User: The target is a CGCGG family rSAM-modified RiPP protein: MSDTDTHDQTAEPITDEIHDNSWSANLEKPQYADDAELAVRDALVAIDHTTAGNHVNLVTHGDLGHPEEFLYDAIEREYGLDPEYVEQCGCGGHVTRVQVA

The starting nanobody, numbered sequentially along the chain, is: QVQLVESGGGLVQAEGSLRLSCLVSGDIFSIYIMGWYRQAPGKQREFVARIISGGITRYADSVRGRFTISKDNSKKTLYLQMGSLQPEDTAVYYCRLLGRRFYWGQGTQVTVSS

Modelled complex:
Amino acid sequence: MSDTDTHDQTAEPITDEIHDNSWSANLEKPQYADDAELAVRDALVAIDHTTAGNHVNLVTHGDLGHPEEFLYDAIEREYGLDPEYVEQCGCGGHVTRVQVA
Amino acid sequence: QVQLVESGGGLVQAEGSLRLSCLVSGDIFSIYIMGWYRQAPGKQREFVARIISGGITRYADSVRGRFTISKDNSKKTLYLQMGSLQPEDTAVYYCRLLGRRFYWGQGTQVTVSS
């Protein structure tokens, strides 16, 4: 338990460039399947890197359950934005749309 | 183990200036998002400023033009330069680092008198 926490401290973020368009962030990669905290970290990174007037679709791994259980409160707290649940895709992932103001 | 220690708070008159510092100790300074948040009595903690990838800065509308966030990687220190302070800026100011996990400091009190 403690060993796993220490050597994952600096995992690469989902993006390091500004997205001046609407886009989809893939939070279904294997590293997210049992790590809601990392999924939340990268969801916030994705929103921060999306310019105003655009949206980002956050596609979270189905194994994390419905994103309202672990993600929406964080988004509302950080940005005052209202996440919109869109669908569960054929891959089993859940799609949430965040309109960046 | 990561520790964040804020300093530089205090009592200041309206229109005054303060510079807050957040010293990051431990093995880690590879932080992708660093920021300042504040919490006034009876209110929820709110975003003030953050640095994201490439050194790009983001500010809450209420502080844009008055506050400047910066960092010094060699000193492992995040700064918030606060100018044109107003009574509504009175709050406990928190440093936050977003690496793999959220890390918060204990906060430093800023009180702006009229």
């Amino acid at each position: 338990m403690s060993d796993t926490d220490t050597h994952d401290q600096t995992a690469e973020p989902i993006t390091d460039e500004i997205h001046d368009n609407s886009w989809s962030a893939n939070l279904e990669k294997p590293q997210y399947a049992d790590d809601a905290e990392l999924a939340v970290r990268d969801a916030l990174v994705a929103i921060d890197h999306t310019t105003a007037g655009n949206h980002v679709n956050l596609v979270t791994h189905g194994d994390l359950g419905h994103p309202e259980e672990f993600l929406y409160d964080a988004i509302e707290r950080e940005y005052g934005l209202d996440p919109e649940y869109v669908e569960q895709c054929g891959c089993g992932g859940h799609v949430t749309r965040v309109q960046v103001a | 183990q990561v520790q964040l220690v804020e300093s530089g708070g205090g009592l200041v008159q309206a229109e005054g200036s303060l510079r807050l510092s957040c010293l990051v100790s431990g093995d880690i300074f590879s932080i992708y998002i660093m920021g300042w948040y504040r919490q006034a009595p009876g209110k929820q903690r709110e975003f003030v400023a953050r640095i994201i990838s490439g050194g790009i800065t983001r500010y809450a509308d209420s502080v844009r033009g008055r506050f400047t966030i910066s960092k010094d990687n060699s000193k492992k220190t995040l700064y918030l330069q606060m100018g044109s302070l107003q009574p509504e800026d009175t709050a406990v100011y928190y440093c936050r680092l977003l690496g793999r996990r959220f890390y918060w400091g204990q906060g430093t009190q800023v009180t702006v008198s009229s």

Expert: Every structure and effect here comes from comparing computed models, not from measurement.

User: Rank the binder mutant Ser30 to Tyr plus Ser53 to Tyr against the start. Which binds more strongly?

Expert: The start is predicted to, so it remains the working design. Ser30 in CDR1 has no lasting contact, but Ser53 in CDR2 rests against target Asp16 and hydrogen-bonds to target His49. The mutant cannot be placed reliably, perhaps because a ring crowds that spot.

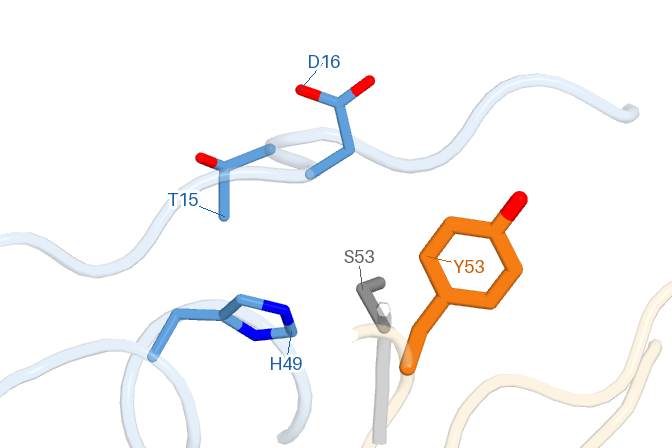
Ser53 to Tyr near target Thr15, Asp16 and His49, with the old side chain gray, the new one orange and target residues blue. Throughout, dashed lines are the polar contacts of just the one model drawn; a bond that most other predictions lack is treated as absent in the text.

User: Give me a call on Arg101 to Ser with Phe102 to His: keep, cut or indifferent?

Expert: Cut; predicted binding worsens. In CDR3, Arg101 forms a salt bridge with target Glu37, and Phe102 lies against target Leu44. Serine may be too short and histidine too polar for those jobs, but the mutant gives no dependable structure to check.

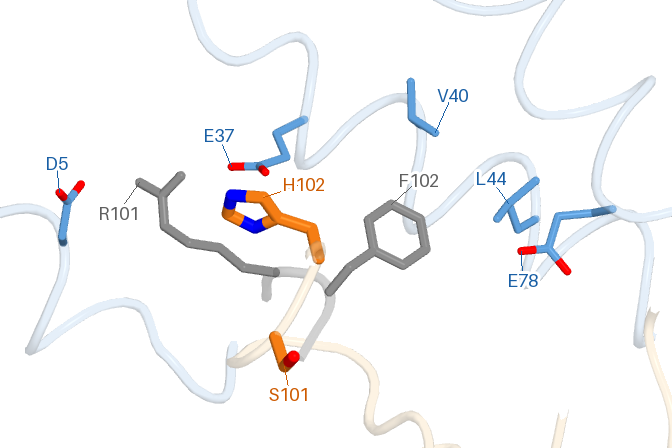
Arg101 to Ser and Phe102 to His, overlaid on the earlier pose near target Glu37, Val40 and Leu44.

User: Does Ile33 to Pro with Arg58 to Lys improve binding, or is it a liability?

Expert: It improves predicted binding and becomes the working design. Pro33 in CDR1 keeps isoleucine's contact with target Val45 but leaves target Asp48. Lys58 in CDR2 preserves the hydrogen bond to Asp48's backbone and also leans against that residue. Binder Arg50 adds contact with target Glu78, and binder Phe102 gains contact and a backbone hydrogen bond with target Glu37. The fit may be snugger overall, though neither swap can be credited alone.

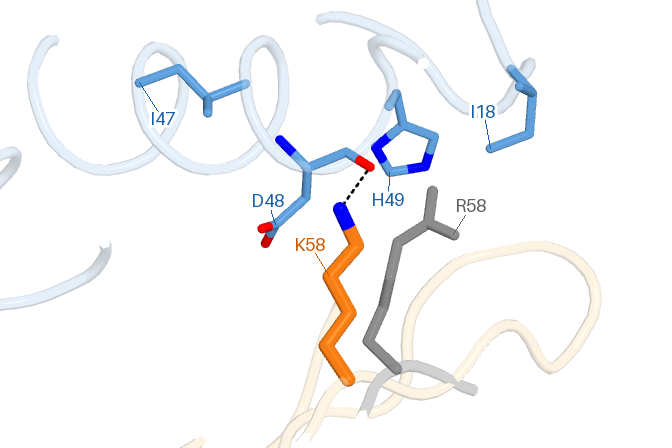
Arg58 to Lys near target Ile18, Asp48 and His49.

User: Does Ile52 to Phe with Ser53 to Trp weaken the interaction?

Expert: Yes, the predicted interaction weakens greatly, and no convincing complex emerges. These CDR2 neighbors both meet target His49, with Ile52 also touching target Asp48 and Ser53 target Asp16. Large rings probably overfill the space.

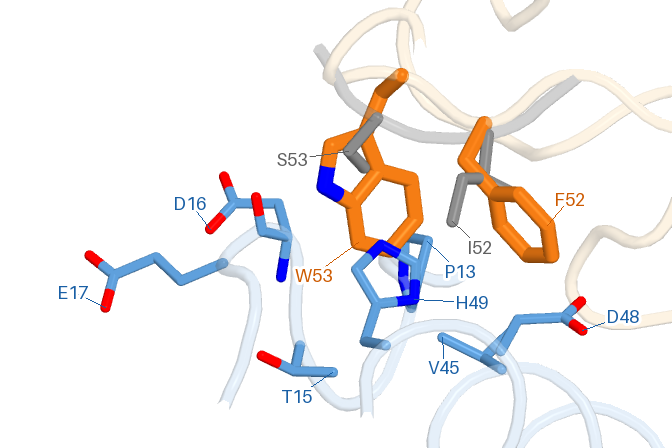
Ile52 to Phe and Ser53 to Trp, overlaid on the earlier pose near target Asp16, Asp48 and His49.

User: Where does Ile28 to Gln with Ile52 to Tyr land relative to the working design?

Expert: Far below it in the prediction, with its position on the target unresolved. Ile28 in CDR1 has no regular partner, so suspicion falls on another ring replacing the compact Ile52 against target Asp48 and His49. An effect of Gln28 on loop shape remains possible.

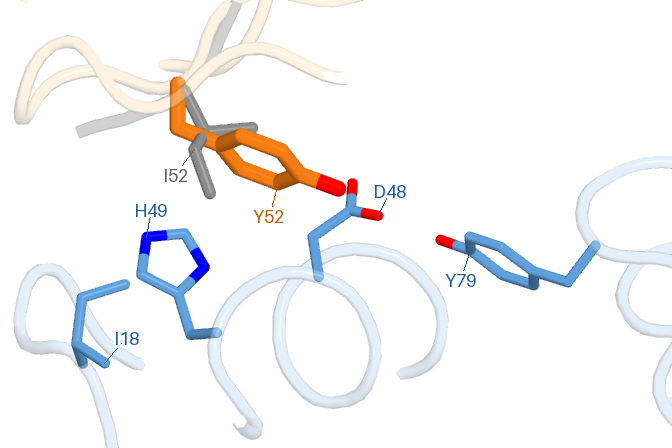
Ile52 to Tyr, overlaid on the earlier pose near target Ile18, Asp48 and His49.

User: So if I introduce Arg50 to Asp and Arg100 to Lys, does binding go down?

Expert: Yes, predicted binding drops steeply, and the placement becomes uncertain. Arg50 in CDR2 forms salt bridges with target Asp48 and Glu78, which would likely repel an aspartate. Arg100 in CDR3 pairs with target Asp35 and touches target Thr10 and Ala11. Lysine keeps its charge but lacks its flat, hydrogen-bonding guanidinium tip.

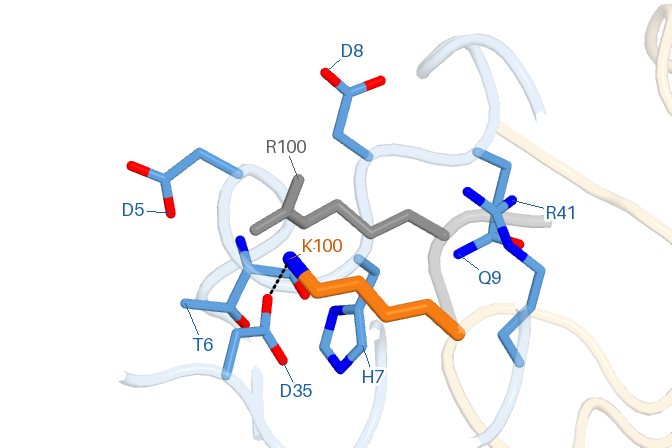
Arg100 to Lys near target Asp8, Gln9 and Asp35.

User: Which binds more strongly, the working design or a mutant with Asp27 to Ser and Gly99 to Lys?

Expert: The working design, by a wide predicted margin; the mutant finds no clear seat. Asp27 in CDR1 makes no consistent contact, whereas Gly99 in CDR3 hydrogen-bonds through its backbone to target Arg41. Lysine there could crowd the loop and bring like charges together.

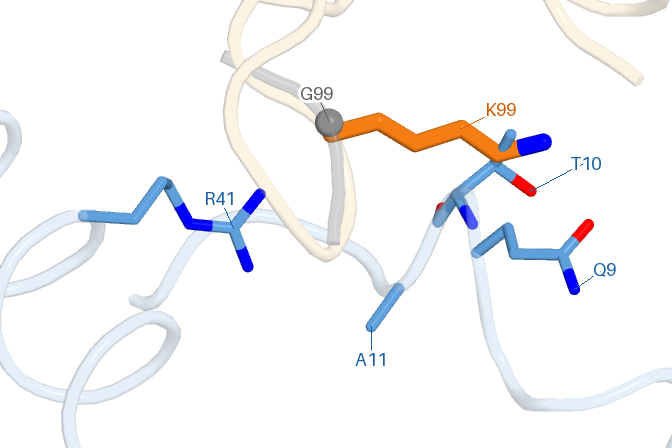
Gly99 to Lys, overlaid on the earlier pose near target Thr10, Ala11 and Arg41.

User: Keep or cut Arg100 to Lys with Tyr103 to Val?

Expert: Cut; modelled binding is much worse, with no trustworthy arrangement. Tyr103 has no persistent target contact, though it may support CDR3. Both mutants carrying Lys100 fare badly, hinting that charge alone cannot replace arginine beside target Ala11 and Asp35, but each has a second swap.

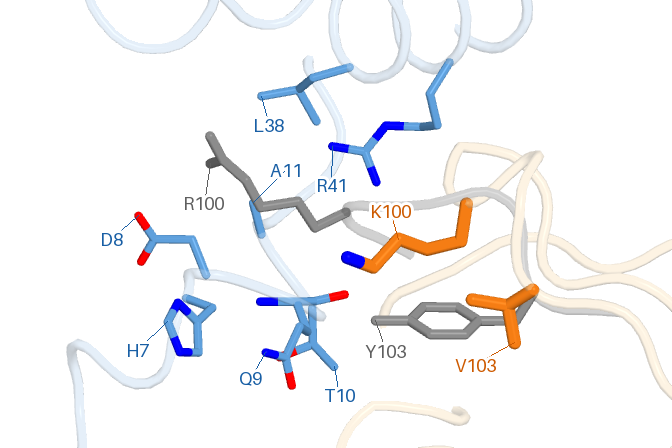
Arg100 to Lys and Tyr103 to Val, overlaid on the earlier pose near target Thr10, Ala11 and Arg41.

User: Is Asp27 to Ala with Arg101 to His an improvement or a liability?

Expert: A predicted improvement, and both swaps enter the working design. His101 stays against target Glu37, with a hydrogen bond replacing the salt bridge, so a full positive charge seems unnecessary. Position 27 is no more engaged than before. Removing its negative charge might help against an acidic target, but the contacts do not explain the gain.

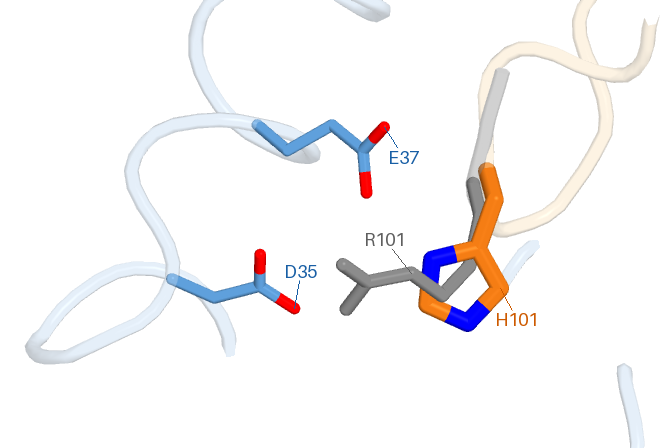
Arg101 to His near target Asp35 and Glu37.

User: Do Arg96 to Ser and Phe102 to Tyr weaken the interaction?

Expert: Yes, severely in the model, and the binder shifts. Ser96 in CDR3 loses the salt bridge to target Glu78. Phe102 nestles among target Glu37, Val40, Arg41 and Leu44; tyrosine retains only Leu44 of these and hydrogen-bonds to Glu78 instead. CDR1 gains contacts, but binder Arg50 and Arg100 fit less closely against target Asp48 and Ala11. The added hydroxyl may draw the ring out of place.

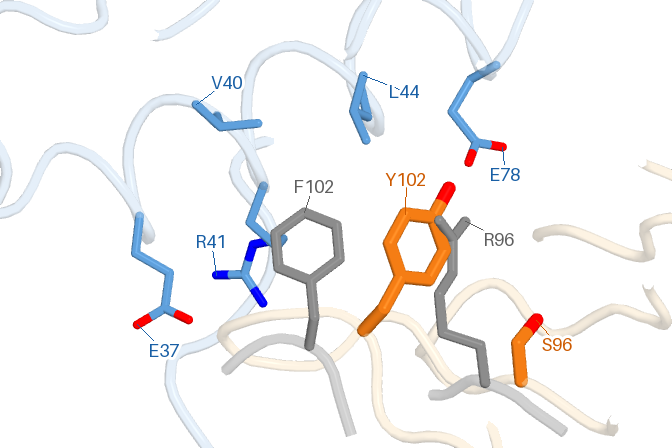
Arg96 to Ser and Phe102 to Tyr near target Glu37, Leu44 and Glu78.

User: Where does Tyr32 to His with Arg100 to Glu land?

Expert: Far below the working design, with no reliable docking predicted. Tyr32 in CDR1 rests on target Pro13, and histidine offers a smaller ring. Glu100 reverses the charge that pairs with target Asp35, plausibly turning attraction into repulsion.

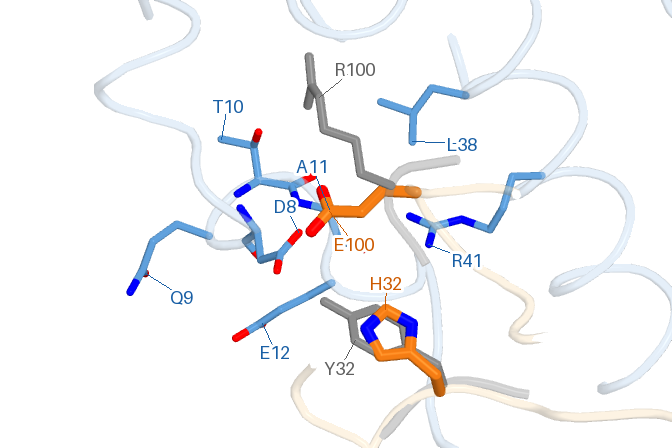
Tyr32 to His and Arg100 to Glu, overlaid on the earlier pose near target Ala11, Glu12 and Arg41.

User: If I introduce Ile31 to His and Tyr32 to Ala, does binding go down?

Expert: Yes, it is expected to fall sharply, and the binder sits differently. Ile31 grazes target Glu12 and Pro13 in the working design, while Tyr32 covers Pro13. In the mutant, His31 meets target Leu44 and Val45, and Ala32 only brushes target Asp48. Losing the ring may release CDR1 from the target's loop.

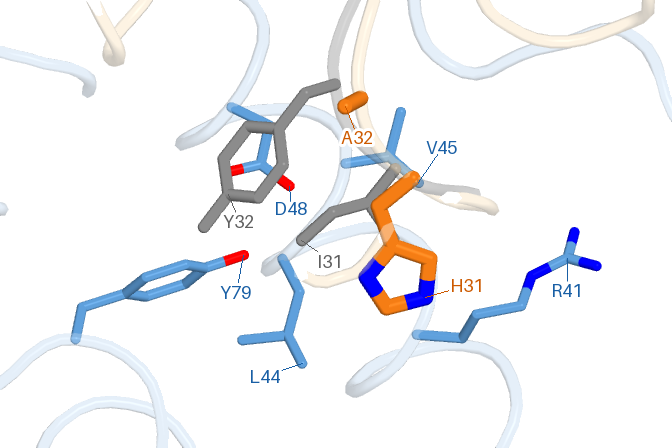
Ile31 to His and Tyr32 to Ala, with the old binder overlaid on the new pose, near target Leu44, Val45 and Asp48.

User: Rank Pro33 to Leu with Gly99 to Asp against the working design.

Expert: The working design appears far stronger, and the mutant's placement is doubtful. Leucine is bulkier than Pro33 against target Val45, although the starting isoleucine fits there. Aspartate could in principle pair with target Arg41, yet both charges tried at 99 accompany large losses, suggesting that glycine's small size or flexibility matters.

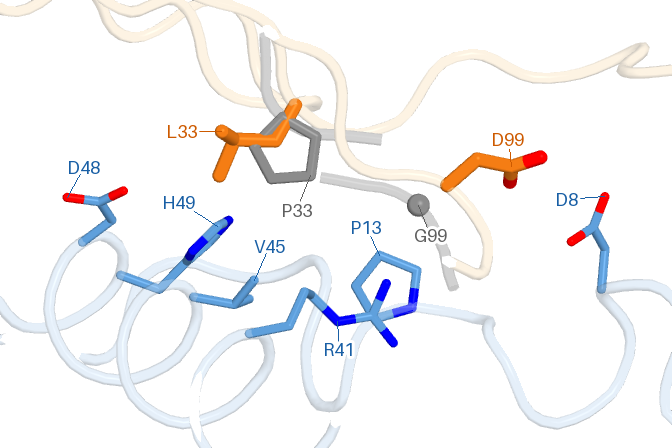
Pro33 to Leu and Gly99 to Asp, overlaid on the earlier pose near target Arg41, Val45 and Asp48.

User: What's the call on Tyr32 to Phe with Leu98 to Val?

Expert: Cut; computed binding worsens greatly. Phe32 still covers target Pro13 and adds target Glu12. Val98 in CDR3 still touches target Arg41 but loses leucine's backbone hydrogen bond to it. Binder Ser53 loosens from target His49, as do binder His101 and Phe102 from target Glu37. Valine's shorter, branched shape may unsettle CDR3, though the missing tyrosine hydroxyl could also matter.

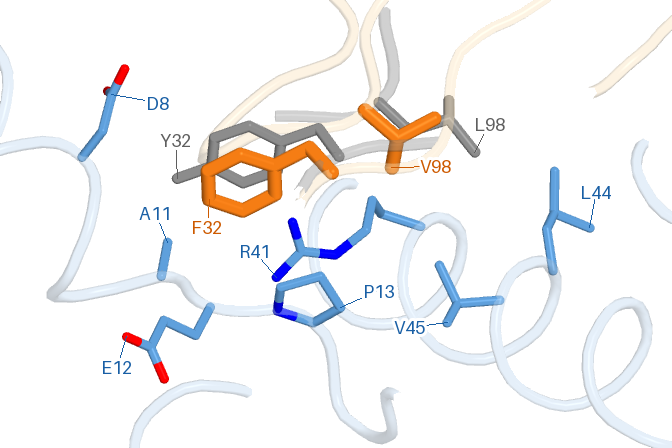
Tyr32 to Phe and Leu98 to Val near target Glu12, Pro13 and Arg41.

User: Does Gly26 to Leu with Phe102 to Tyr help or hurt?

Expert: It is a major predicted liability, leaving no well-defined complex. Gly26 has no stable target contact but may let CDR1 bend. Tyrosine at 102 again accompanies a large loss, consistent with the patch around target Val40 and Leu44 preferring a nonpolar ring.

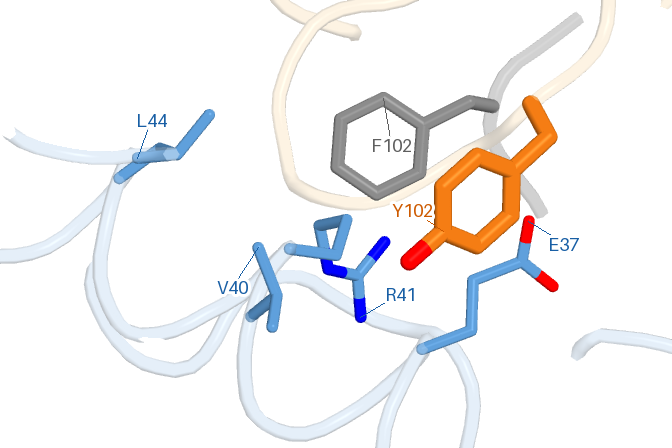
Phe102 to Tyr, overlaid on the earlier pose near target Glu37, Val40, Arg41 and Leu44.

User: Does Arg50 to Leu with Leu98 to Tyr weaken the interaction?

Expert: Yes, the modelled interaction is far weaker. Leucine at 50 cannot form the salt bridges to target Asp48 and Glu78, which could be reason enough. With no credible structure, it is unclear whether tyrosine at 98 would keep leucine's hold on target Arg41.

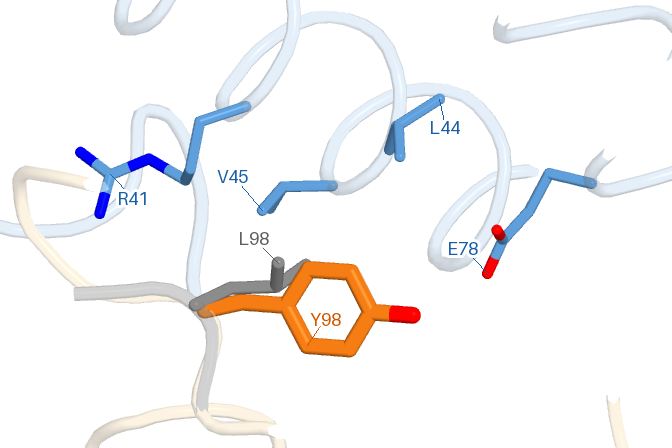
Leu98 to Tyr, overlaid on the earlier pose near target Arg41, Leu44 and Val45.

User: Where does Gly26 to Leu with Arg50 to Thr land?

Expert: Far below the working design by prediction, without a settled orientation. Threonine is too short and uncharged to link target Asp48 and Glu78. Every replacement of Arg50 comes with a large loss, although Leu26 also appears in an earlier poor mutant and may contribute.

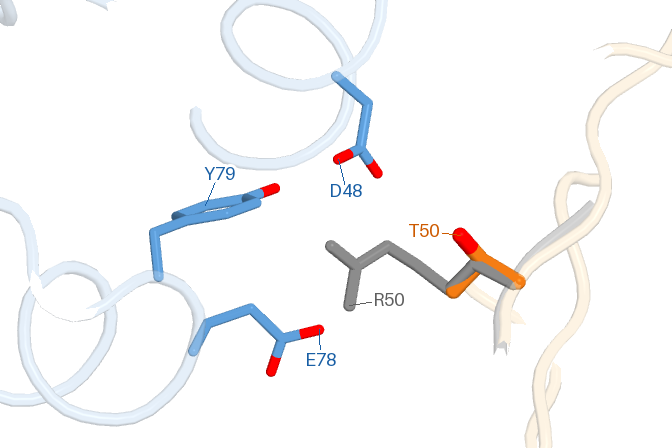
Arg50 to Thr, overlaid on the earlier pose near target Asp48, Glu78 and Tyr79.

User: And if I introduce Arg96 to Glu and Leu98 to Trp, does binding go down?

Expert: No, predicted binding goes up, and both swaps are kept. Trp98 retains the contact and backbone hydrogen bond with target Arg41 and extends along the helix to Leu44, Val45 and Asp48. Binder Ile31 gains contact with target Glu12, and binder Tyr32 hydrogen-bonds to the backbone of target Ala11. Binder Arg50 sits less snugly against Asp48 but keeps its salt bridges.

Glu96 gives up the salt bridge to target Glu78 and finds no partner, so losing that bridge need not explain the Ser96 mutant's decline. Tryptophan's broad surface plausibly drives the gain, though it is never tried alone.

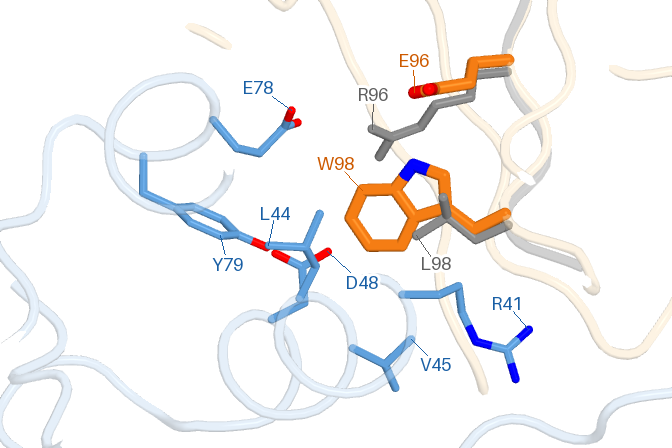
Arg96 to Glu and Leu98 to Trp near target Arg41, Leu44, Val45, Asp48 and Glu78.

User: Which design is best overall?

Expert: That last mutant, which has a confidently modelled interface and is predicted to bind far better than the start. It carries Asp27 to Ala, Ile33 to Pro, Arg58 to Lys, Arg96 to Glu, Leu98 to Trp and Arg101 to His.

Its sequence is: QVQLVESGGGLVQAEGSLRLSCLVSGAIFSIYPMGWYRQAPGKQREFVARIISGGITKYADSVRGRFTISKDNSKKTLYLQMGSLQPEDTAVYYCELWGRHFYWGQGTQVTVSS

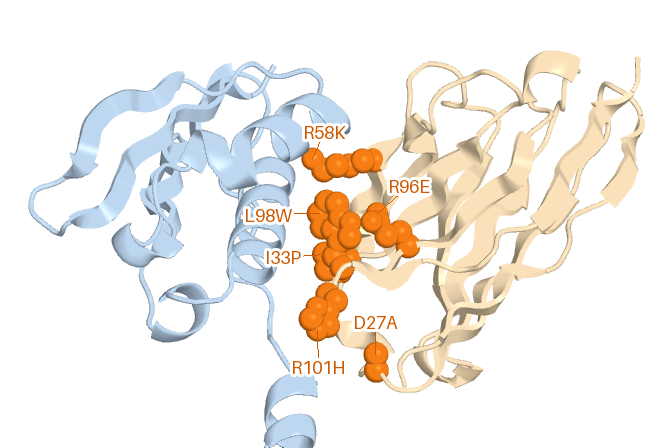
The final complex, with the target pale blue, the binder pale orange and side chains that differ from the start as orange spheres.

User: What does this target want from a binder?

Expert: The predictions favor broad rings along the target helix from Glu37 to His49. Binder Trp98 covers its Arg41, Leu44, Val45 and Asp48, and binder Phe102 lies by its Val40 and Leu44. Between them, Gly99 offers a backbone hydrogen bond to target Arg41.

They also favor partners for the target's acids: binder Arg50 between Asp48 and Glu78, Arg100 at Asp35, and hydrogen bonds from His101 to Glu37, framework Tyr37 to Glu78 and Lys58 to Asp48's backbone. At the edges, they favor binder Tyr32 over target Ala11 and Pro13, and compact Ile52 and Ser53 beside target His49.

They disfavor rings at binder positions 52 and 53, replacing Arg50, Arg100 or Tyr32, valine at 98, charged residues at 99 and polar rings at 102. Because the swaps all come in pairs, each preference is an inference.